# Nanobody edits against a gammaproteobacterial carrier domain-containing protein

Target, a carrier domain-containing protein from Gammaproteobacteria: MNEGQVIELVKEVLVSDLDEITLETELNEDNWDSLAVVTFIALVNEKYDVVFPADKAIMAETVKDLLI

Starting nanobody, numbered sequentially rather than by an antibody scheme: QVQLVESGGGVVQPGRSLRLSCAASGSLSSLDMIGWYRQAPGKQRELVASIIVAIGTTNYADSVKGRFTISRDNSKNTMYLQMNSLKPEDTAVYYCYALLIYRDPGGKLAFDEYWGQGTQVTVSS

Predicted complex (target, then binder):
């Protein structure tokens, strides 16, 4: 996955209250809960046939951490 | 710790059906994601089907869409994979899988993954 693909997936997962999602966007306890994490994993698999590691999704602190 | 036990694997001819079951020692409704992986010899493990437990959304790999159906019965703590129109390329060891996400004492996300032992499915003429 490239930067644009990851950003678009995160936009789909997060509530659209954020004006812009970038690689520096923080993933924290307010926006990156268990539902967000499993939704992201499912979308990656559905759209790109990629098994995204649960540990990488859970440990991410910014959108950039999802580029693997 | 949750234990997962698969059953229902076997050898079948192409075009036939199998139903896999996964019995859990704990409540499936307390988990975050449940599903089925498979691994064929010499290939990477792939996610075949999953359920996002909180909202009931199901997801499938493209190679199985329209042929496989994931379901669950919470009263029996059992999840199922109905596999129809089986093809030789579906030959693999199938693993049931569960993901639990929680907050540790410091308030950070942590997780546990649970895997079954696997059940062999062989599709050959």
């Amino acid at each position: 996955m490239n930067e644009g693909q990851v950003i678009e997936l995160v936009k789909e997962v997060l509530v659209s209250d954020l004006d812009e999602i970038t690689l520096e966007t923080e993933l924290n306890e307010d926006n990156w809960d268990s539902l967000a994490v499993v939704t992201f994993i499912a979308l990656v698999n559905e759209k790109y046939d990629v098994v995204f590691p649960a540990d990488k999704a859970i440990m991410a602190e910014t959108v950039k951490d999802l580029l693997i | 710790q949750v234990q997962l036990v698969e059953s229902g694997g076997g050898v079948v001819q192409p075009g036939r059906s199998l139903r896999l079951s996964c019995a859990a020692s704990g409540s499936l409704s307390s988990l975050d994601m449940i599903g089925w992986y498979r691994q064929a010899p010499g290939k990477q493990r792939e996610l075949v089907a999953s359920i996002i437990v909180a909202i009931g959304t199901t997801n499938y790999a493209d190679s199985v869409k329209g042929r496989f159906t994931i379901s669950r019965d919470n009263s029996k703590n059992t999840m199922y994979l109905q596999m129809n129109s089986l093809k030789p390329e579906d030959t693999a060891v199938y693993y049931c899988y569960a993901l639990l996400i929680y907050r540790d004492p410091g308030g950070k996300l942590a997780f546990d993954e649970y895997w079954g032992q696997g059940t062999q499915v062989t599709v050959s003429s």

All structures and outcomes here are computed, and none has been tested experimentally.

## Round 1: D32R

Problem: What is D32R likely to do to binding?

Solution: Likely diminish it. The binder's Asp32, in CDR1, hydrogen-bonds to target Ser34. Arginine keeps that bond and also leans against the serine, so the contacts do not explain the decline. The starting design remains the parent.

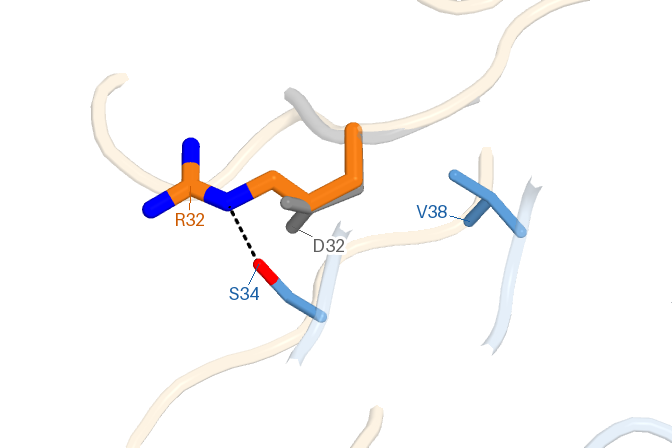
D32R beside target Ser34 and Val38, with the old side chain gray, the new one orange and target residues blue. In every panel, a dashed line is a polar contact in that particular model; some don't hold up in repeat predictions, and the text doesn't count them.

## Round 2: L31F

Problem: Would L31F be worth keeping for binding purposes?

Solution: Yes, predicted binding improves. Neither leucine nor phenylalanine at this CDR1 position holds a contact with the target, so any benefit is presumably indirect, perhaps through loop shape. L31F joins the parent.

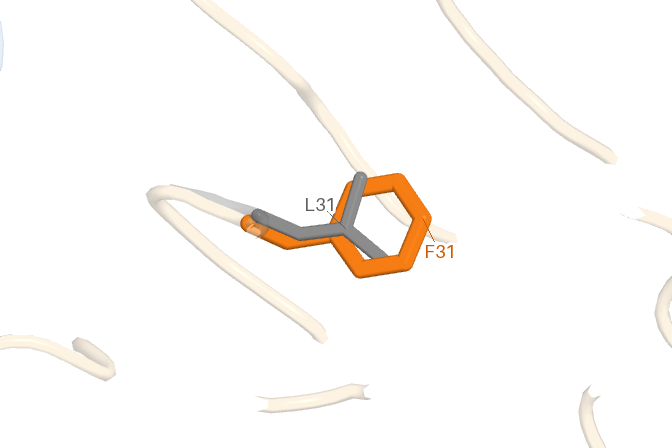
L31F, with no target residue near enough to draw.

## Round 3: I52K

Problem: How would you characterise the binding outcome of I52K?

Solution: Severely impaired predicted binding. The binder's Ile52, in CDR2, rests against target Val38 and Thr39. With lysine, no reliable bound arrangement emerges, plausibly because a charge is costly to bury on this largely nonpolar patch. Ile52 stays.

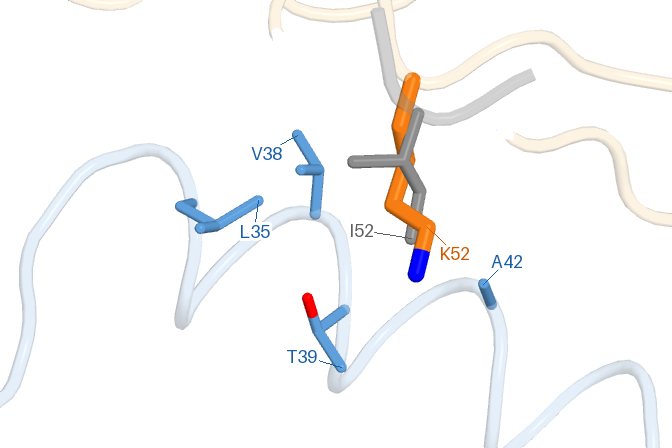
I52K near target Leu35, Val38, Thr39 and Ala42.

## Round 4: Y97F

Problem: Is binding diminished in the Y97F variant?

Solution: Yes, sharply, according to the prediction. The edit removes a hydroxyl at the base of CDR3. Neither ring engages the target consistently, so the contacts leave this loss unexplained. Tyr97 is retained.

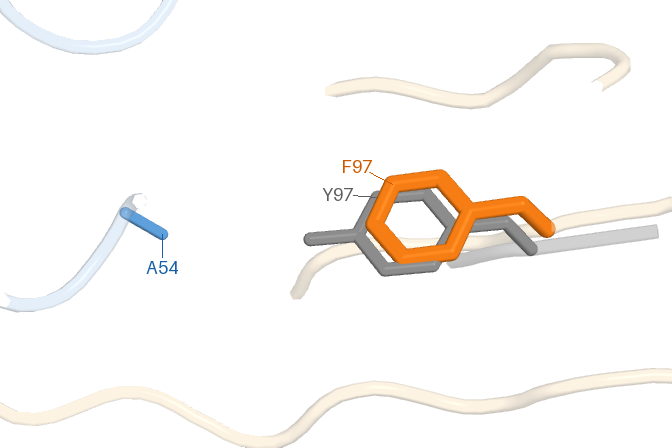
Y97F with target Ala54.

## Round 5: I55R and E113N

Problem: Should I55R and E113N go into affinity maturation together?

Solution: No; they seem to undermine modelled binding badly. In the parent, CDR2's Ile55 lies against target Leu35, and CDR3's Glu113 grazes target Ala54. The variant cannot be placed with confidence. The pair makes the binder more positive, but neither edit can be blamed individually. Both are dropped.

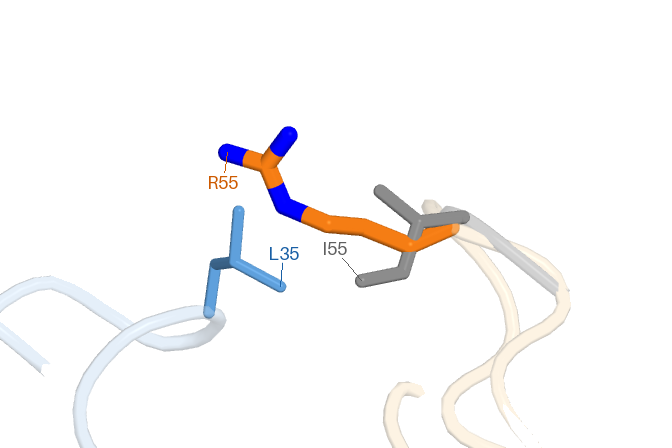
I55R near target Leu35, with the variant laid onto the parent's pose.

## Round 6: M33L and I52V

Problem: Do M33L and I52V together strengthen, weaken or preserve binding?

Solution: They weaken it greatly, by this estimate. Both binder positions still reach target Val38, but Leu33 in CDR1 loses methionine's contact with target Ile41, and Val52 loses target Thr39. Framework Leu47 also gives up a backbone hydrogen bond with target Asn45. Shorter side chains may underfill this surface, though their effects cannot be separated. Neither is kept.

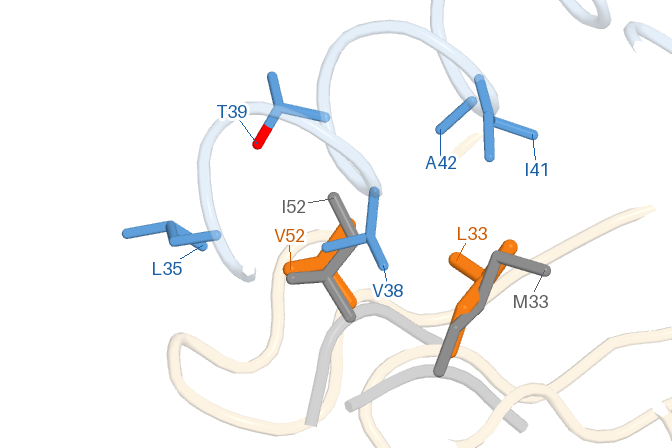
M33L and I52V among target Leu35, Val38, Thr39, Ile41 and Ala42.

## Round 7: R103T and L109K

Problem: What are R103T and L109K likely to do to binding?

Solution: Likely enhance it. In CDR3, Thr103 gives up arginine's faint contact with target Glu29. Lys109 keeps leucine's contact with target Ile58, hydrogen-bonds to that residue's backbone and reaches target Met59, as the binder's Phe111 now does too. Lysine's greasy stem and polar tip may suit this spot, but the credit belongs to the pair. Both enter the parent.

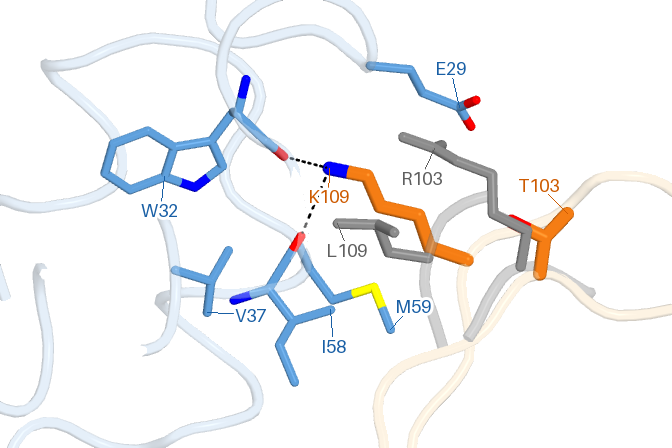
R103T and L109K with target Glu29, Trp32, Val37, Ile58 and Met59.

## Round 8: I55Q

Problem: Would I55Q be worth adopting for binding purposes?

Solution: Not especially; predicted binding barely changes. Glutamine lies against target Leu35 just as isoleucine does, suggesting that this position tolerates a neutral polar side chain. The parent keeps Ile55.

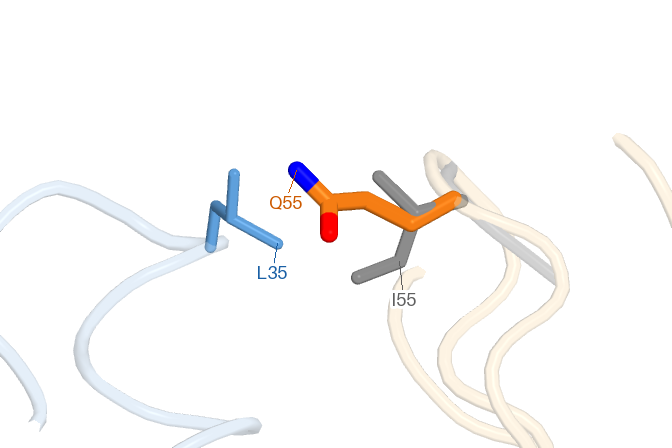
I55Q beside target Leu35.

## Round 9: S50G

Problem: How would you characterise the binding outcome of S50G?

Solution: Impaired binding, as modelled. The binder's Ser50, in CDR2, brushes target Ala42, while glycine makes no lasting contact. Framework Lys65 also loses its packing and salt bridge with target Glu46. Glycine's flexibility may loosen this region. Ser50 stays.

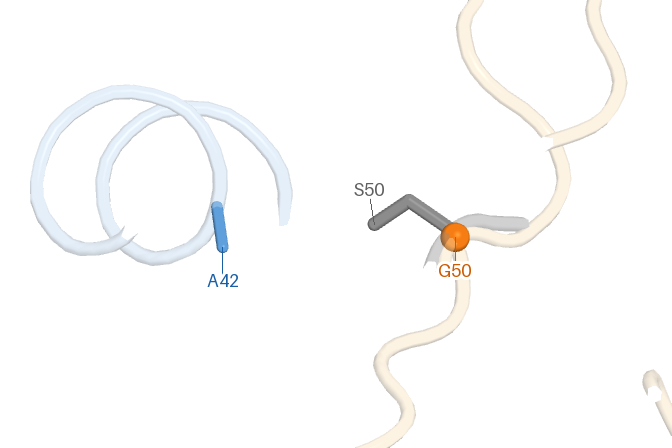
S50G near target Ala42.

## Round 10: D32R

Problem: Is binding diminished when D32R is made in the current parent?

Solution: Yes, the predicted drop is large. Arginine preserves the hydrogen bond to target Ser34 and spreads over Ser34, Leu35 and Val38, while the binder's Lys65 no longer nestles against target Glu46. The extra bulk may shift the binder, so added contact need not mean better fit. Asp32 stays.

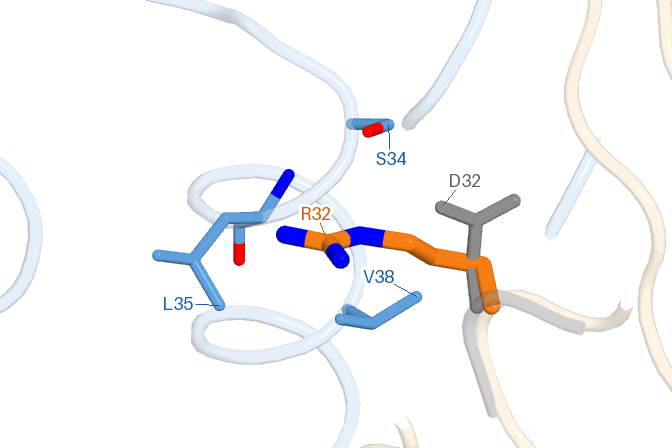
D32R with target Ser34, Leu35 and Val38.

## Round 11: I101H

Problem: Should I101H go into affinity maturation?

Solution: No; it seems to undermine computed binding severely. CDR3's Ile101 fits among target Ser34, Val37 and Ile58, and the histidine variant finds no convincing way to dock. A flat, polar ring probably suits this mostly hydrophobic site poorly. The edit is discarded.

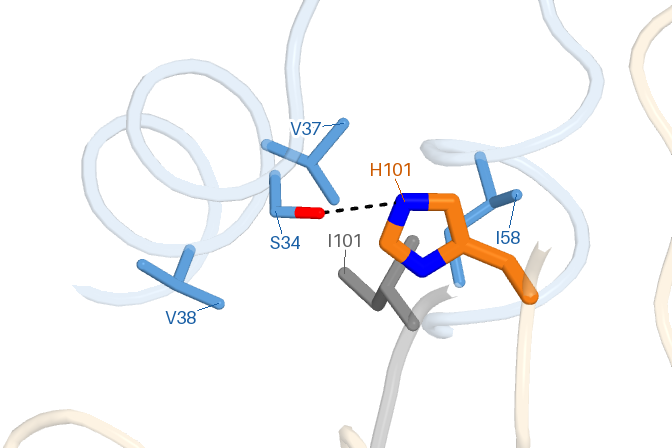
I101H among target Ser34, Val37, Val38 and Ile58.

## Round 12: S50P

Problem: What is your best estimate of how S50P affects binding?

Solution: It preserves binding, by this estimate. Proline sits more firmly against target Ala42, the binder's Ile52 also reaches Ala42, and its Asn59 meets target Glu46. These contacts bring no clear gain. Taken with S50G, this suggests that having a side chain here matters more than having a hydroxyl. The parent is unchanged.

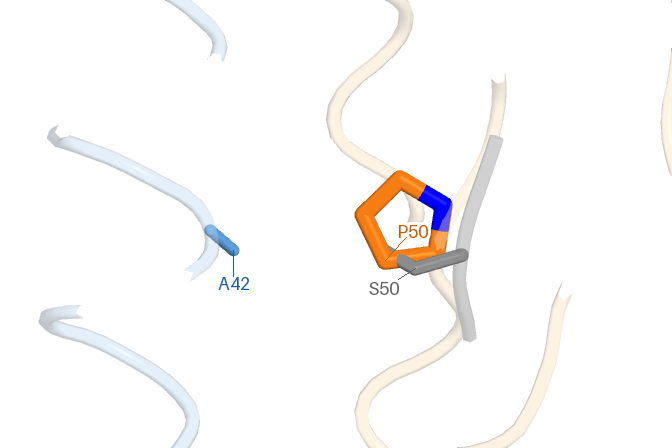
S50P beside target Ala42.

## Round 13: N59M

Problem: What is N59M likely to do to binding?

Solution: Likely diminish it greatly. CDR2's Asn59 rests on target Ala42; methionine extends to target Ile41 and Asn45 as well, and the interface rearranges. The binder's Met33 loses target Val38 and Ile41, and its Leu47 trades the backbone bond with target Asn45 for contact with target Val51. Target Asp49 forms a salt bridge with the binder's Lys65 but approaches its like-charged Asp62. Methionine appears to displace useful packing, and Asn59 stays.

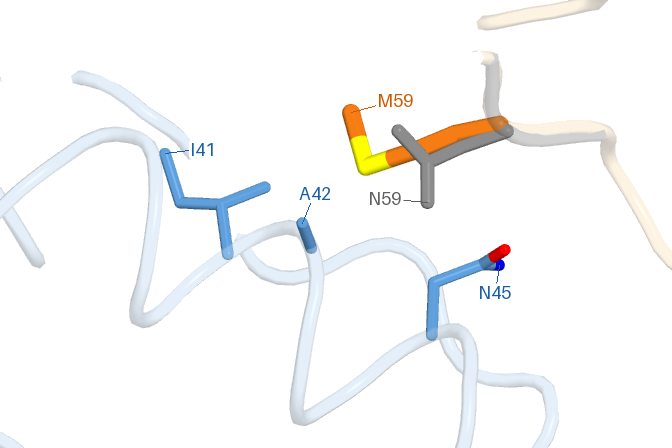
N59M near target Ile41, Ala42 and Asn45, with the parent laid onto the new pose.

## Round 14: D32Y

Problem: Would D32Y be worth keeping for binding purposes?

Solution: No, predicted binding declines steeply. With tyrosine replacing the aspartate that bonds to target Ser34, the complex has no dependable placement. Together with D32R, this suggests that the position prefers a small side chain, a negative charge or both. Asp32 remains.

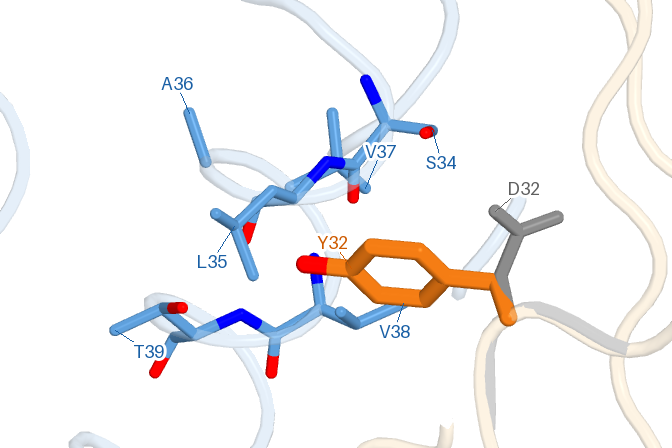
D32Y near target Ser34 through Thr39, with the variant laid onto the parent's pose.

## Round 15: F111S

Problem: How would you characterise the binding outcome of F111S?

Solution: Impaired predicted binding. CDR3's Phe111 covers target Asp55, Ile58 and Met59, whereas serine only skims target Ala54, Asp55 and Ile58. The binder's Lys109 loses its hydrogen bond to the Ile58 backbone, although framework Tyr37 gains contact with target Val51. Serine is probably too small to replace the ring, and is not adopted.

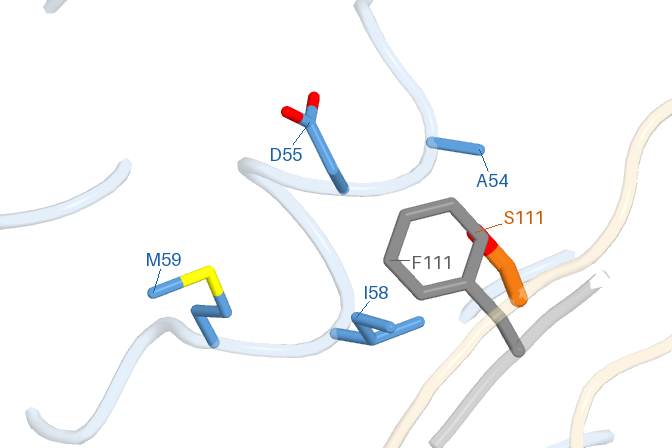
F111S with target Ala54, Asp55, Ile58 and Met59.

## Round 16: F111Y

Problem: Is binding diminished in the F111Y variant?

Solution: No; it is predicted to be enhanced. Tyrosine covers the same target residues, Asp55, Ile58 and Met59. Its hydroxyl may suit a partly polar edge, but no new hydrogen bond appears to explain the gain. F111Y joins the parent.

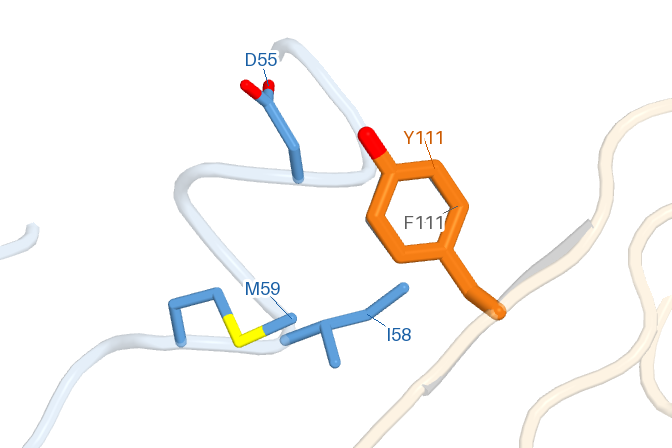
F111Y beside target Asp55, Ile58 and Met59.

## Round 17: L99P

Problem: Should L99P go into affinity maturation?

Solution: No; it seems to undermine modelled binding heavily. CDR3's Leu99 sits against target Ala54, and the proline variant yields no trustworthy complex. Proline shortens the side chain and constrains the backbone, which may distort the loop. Leu99 stays.

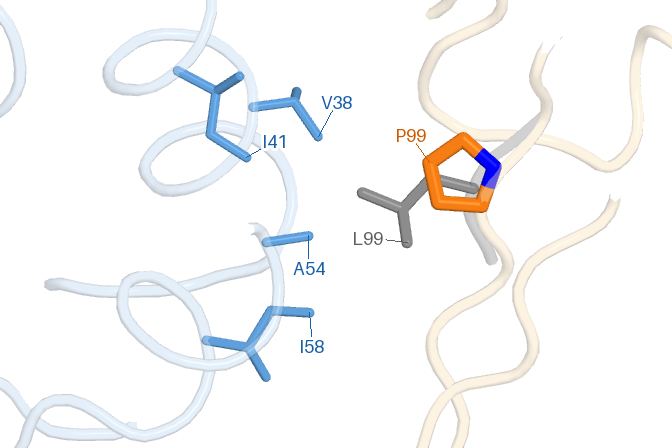
L99P near target Val38, Ile41, Ala54 and Ile58, with the variant laid onto the parent's pose.

## The resulting design

The best design carries L31F, R103T, L109K and F111Y. Its predicted binding is far better than the starting nanobody's, and its interface is modelled with confidence.

Final sequence: QVQLVESGGGVVQPGRSLRLSCAASGSLSSFDMIGWYRQAPGKQRELVASIIVAIGTTNYADSVKGRFTISRDNSKNTMYLQMNSLKPEDTAVYYCYALLIYTDPGGKKAYDEYWGQGTQVTVSS

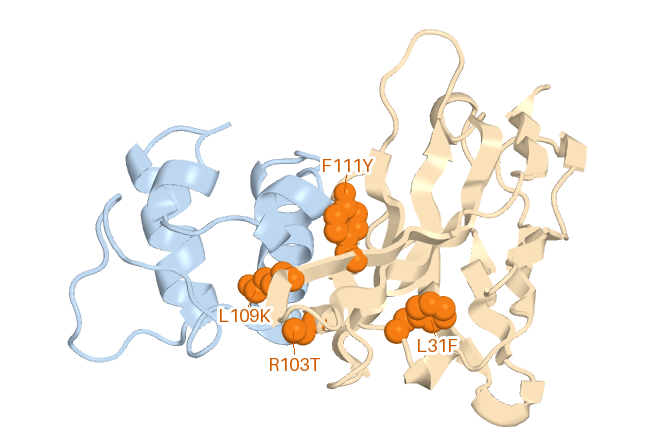
The final complex, with the target pale blue, the binder pale orange and side chains that differ from the start as orange spheres.

## What this target wants from a binder

The predictions favor hydrophobic side chains against the target's helices: binder Met33 and Ile52 around target Val38, Ile101 between target Val37 and Ile58, and Leu99 on target Ala54. Over target Ile58 and Met59, they favor an aromatic ring at binder position 111, preferably tyrosine, and Lys109, tested only alongside Thr103. Phe31 and Tyr97 are preferred despite making no stable target contact.

Polar contacts complete the modelled interface: binder Asp32 with target Ser34, Leu47 through a backbone bond with target Asn45, and Asn59 and Lys65 with target Glu46. Binder position 55 tolerates glutamine, and position 50 tolerates proline.

The predictions disfavor bulky replacements at binder positions 32 and 59, lysine at 52, histidine at 101, glycine at 50, proline at 99, serine at 111, and shortening 33 and 52 together. Extra contacts alone are a poor guide, especially when they cost existing ones.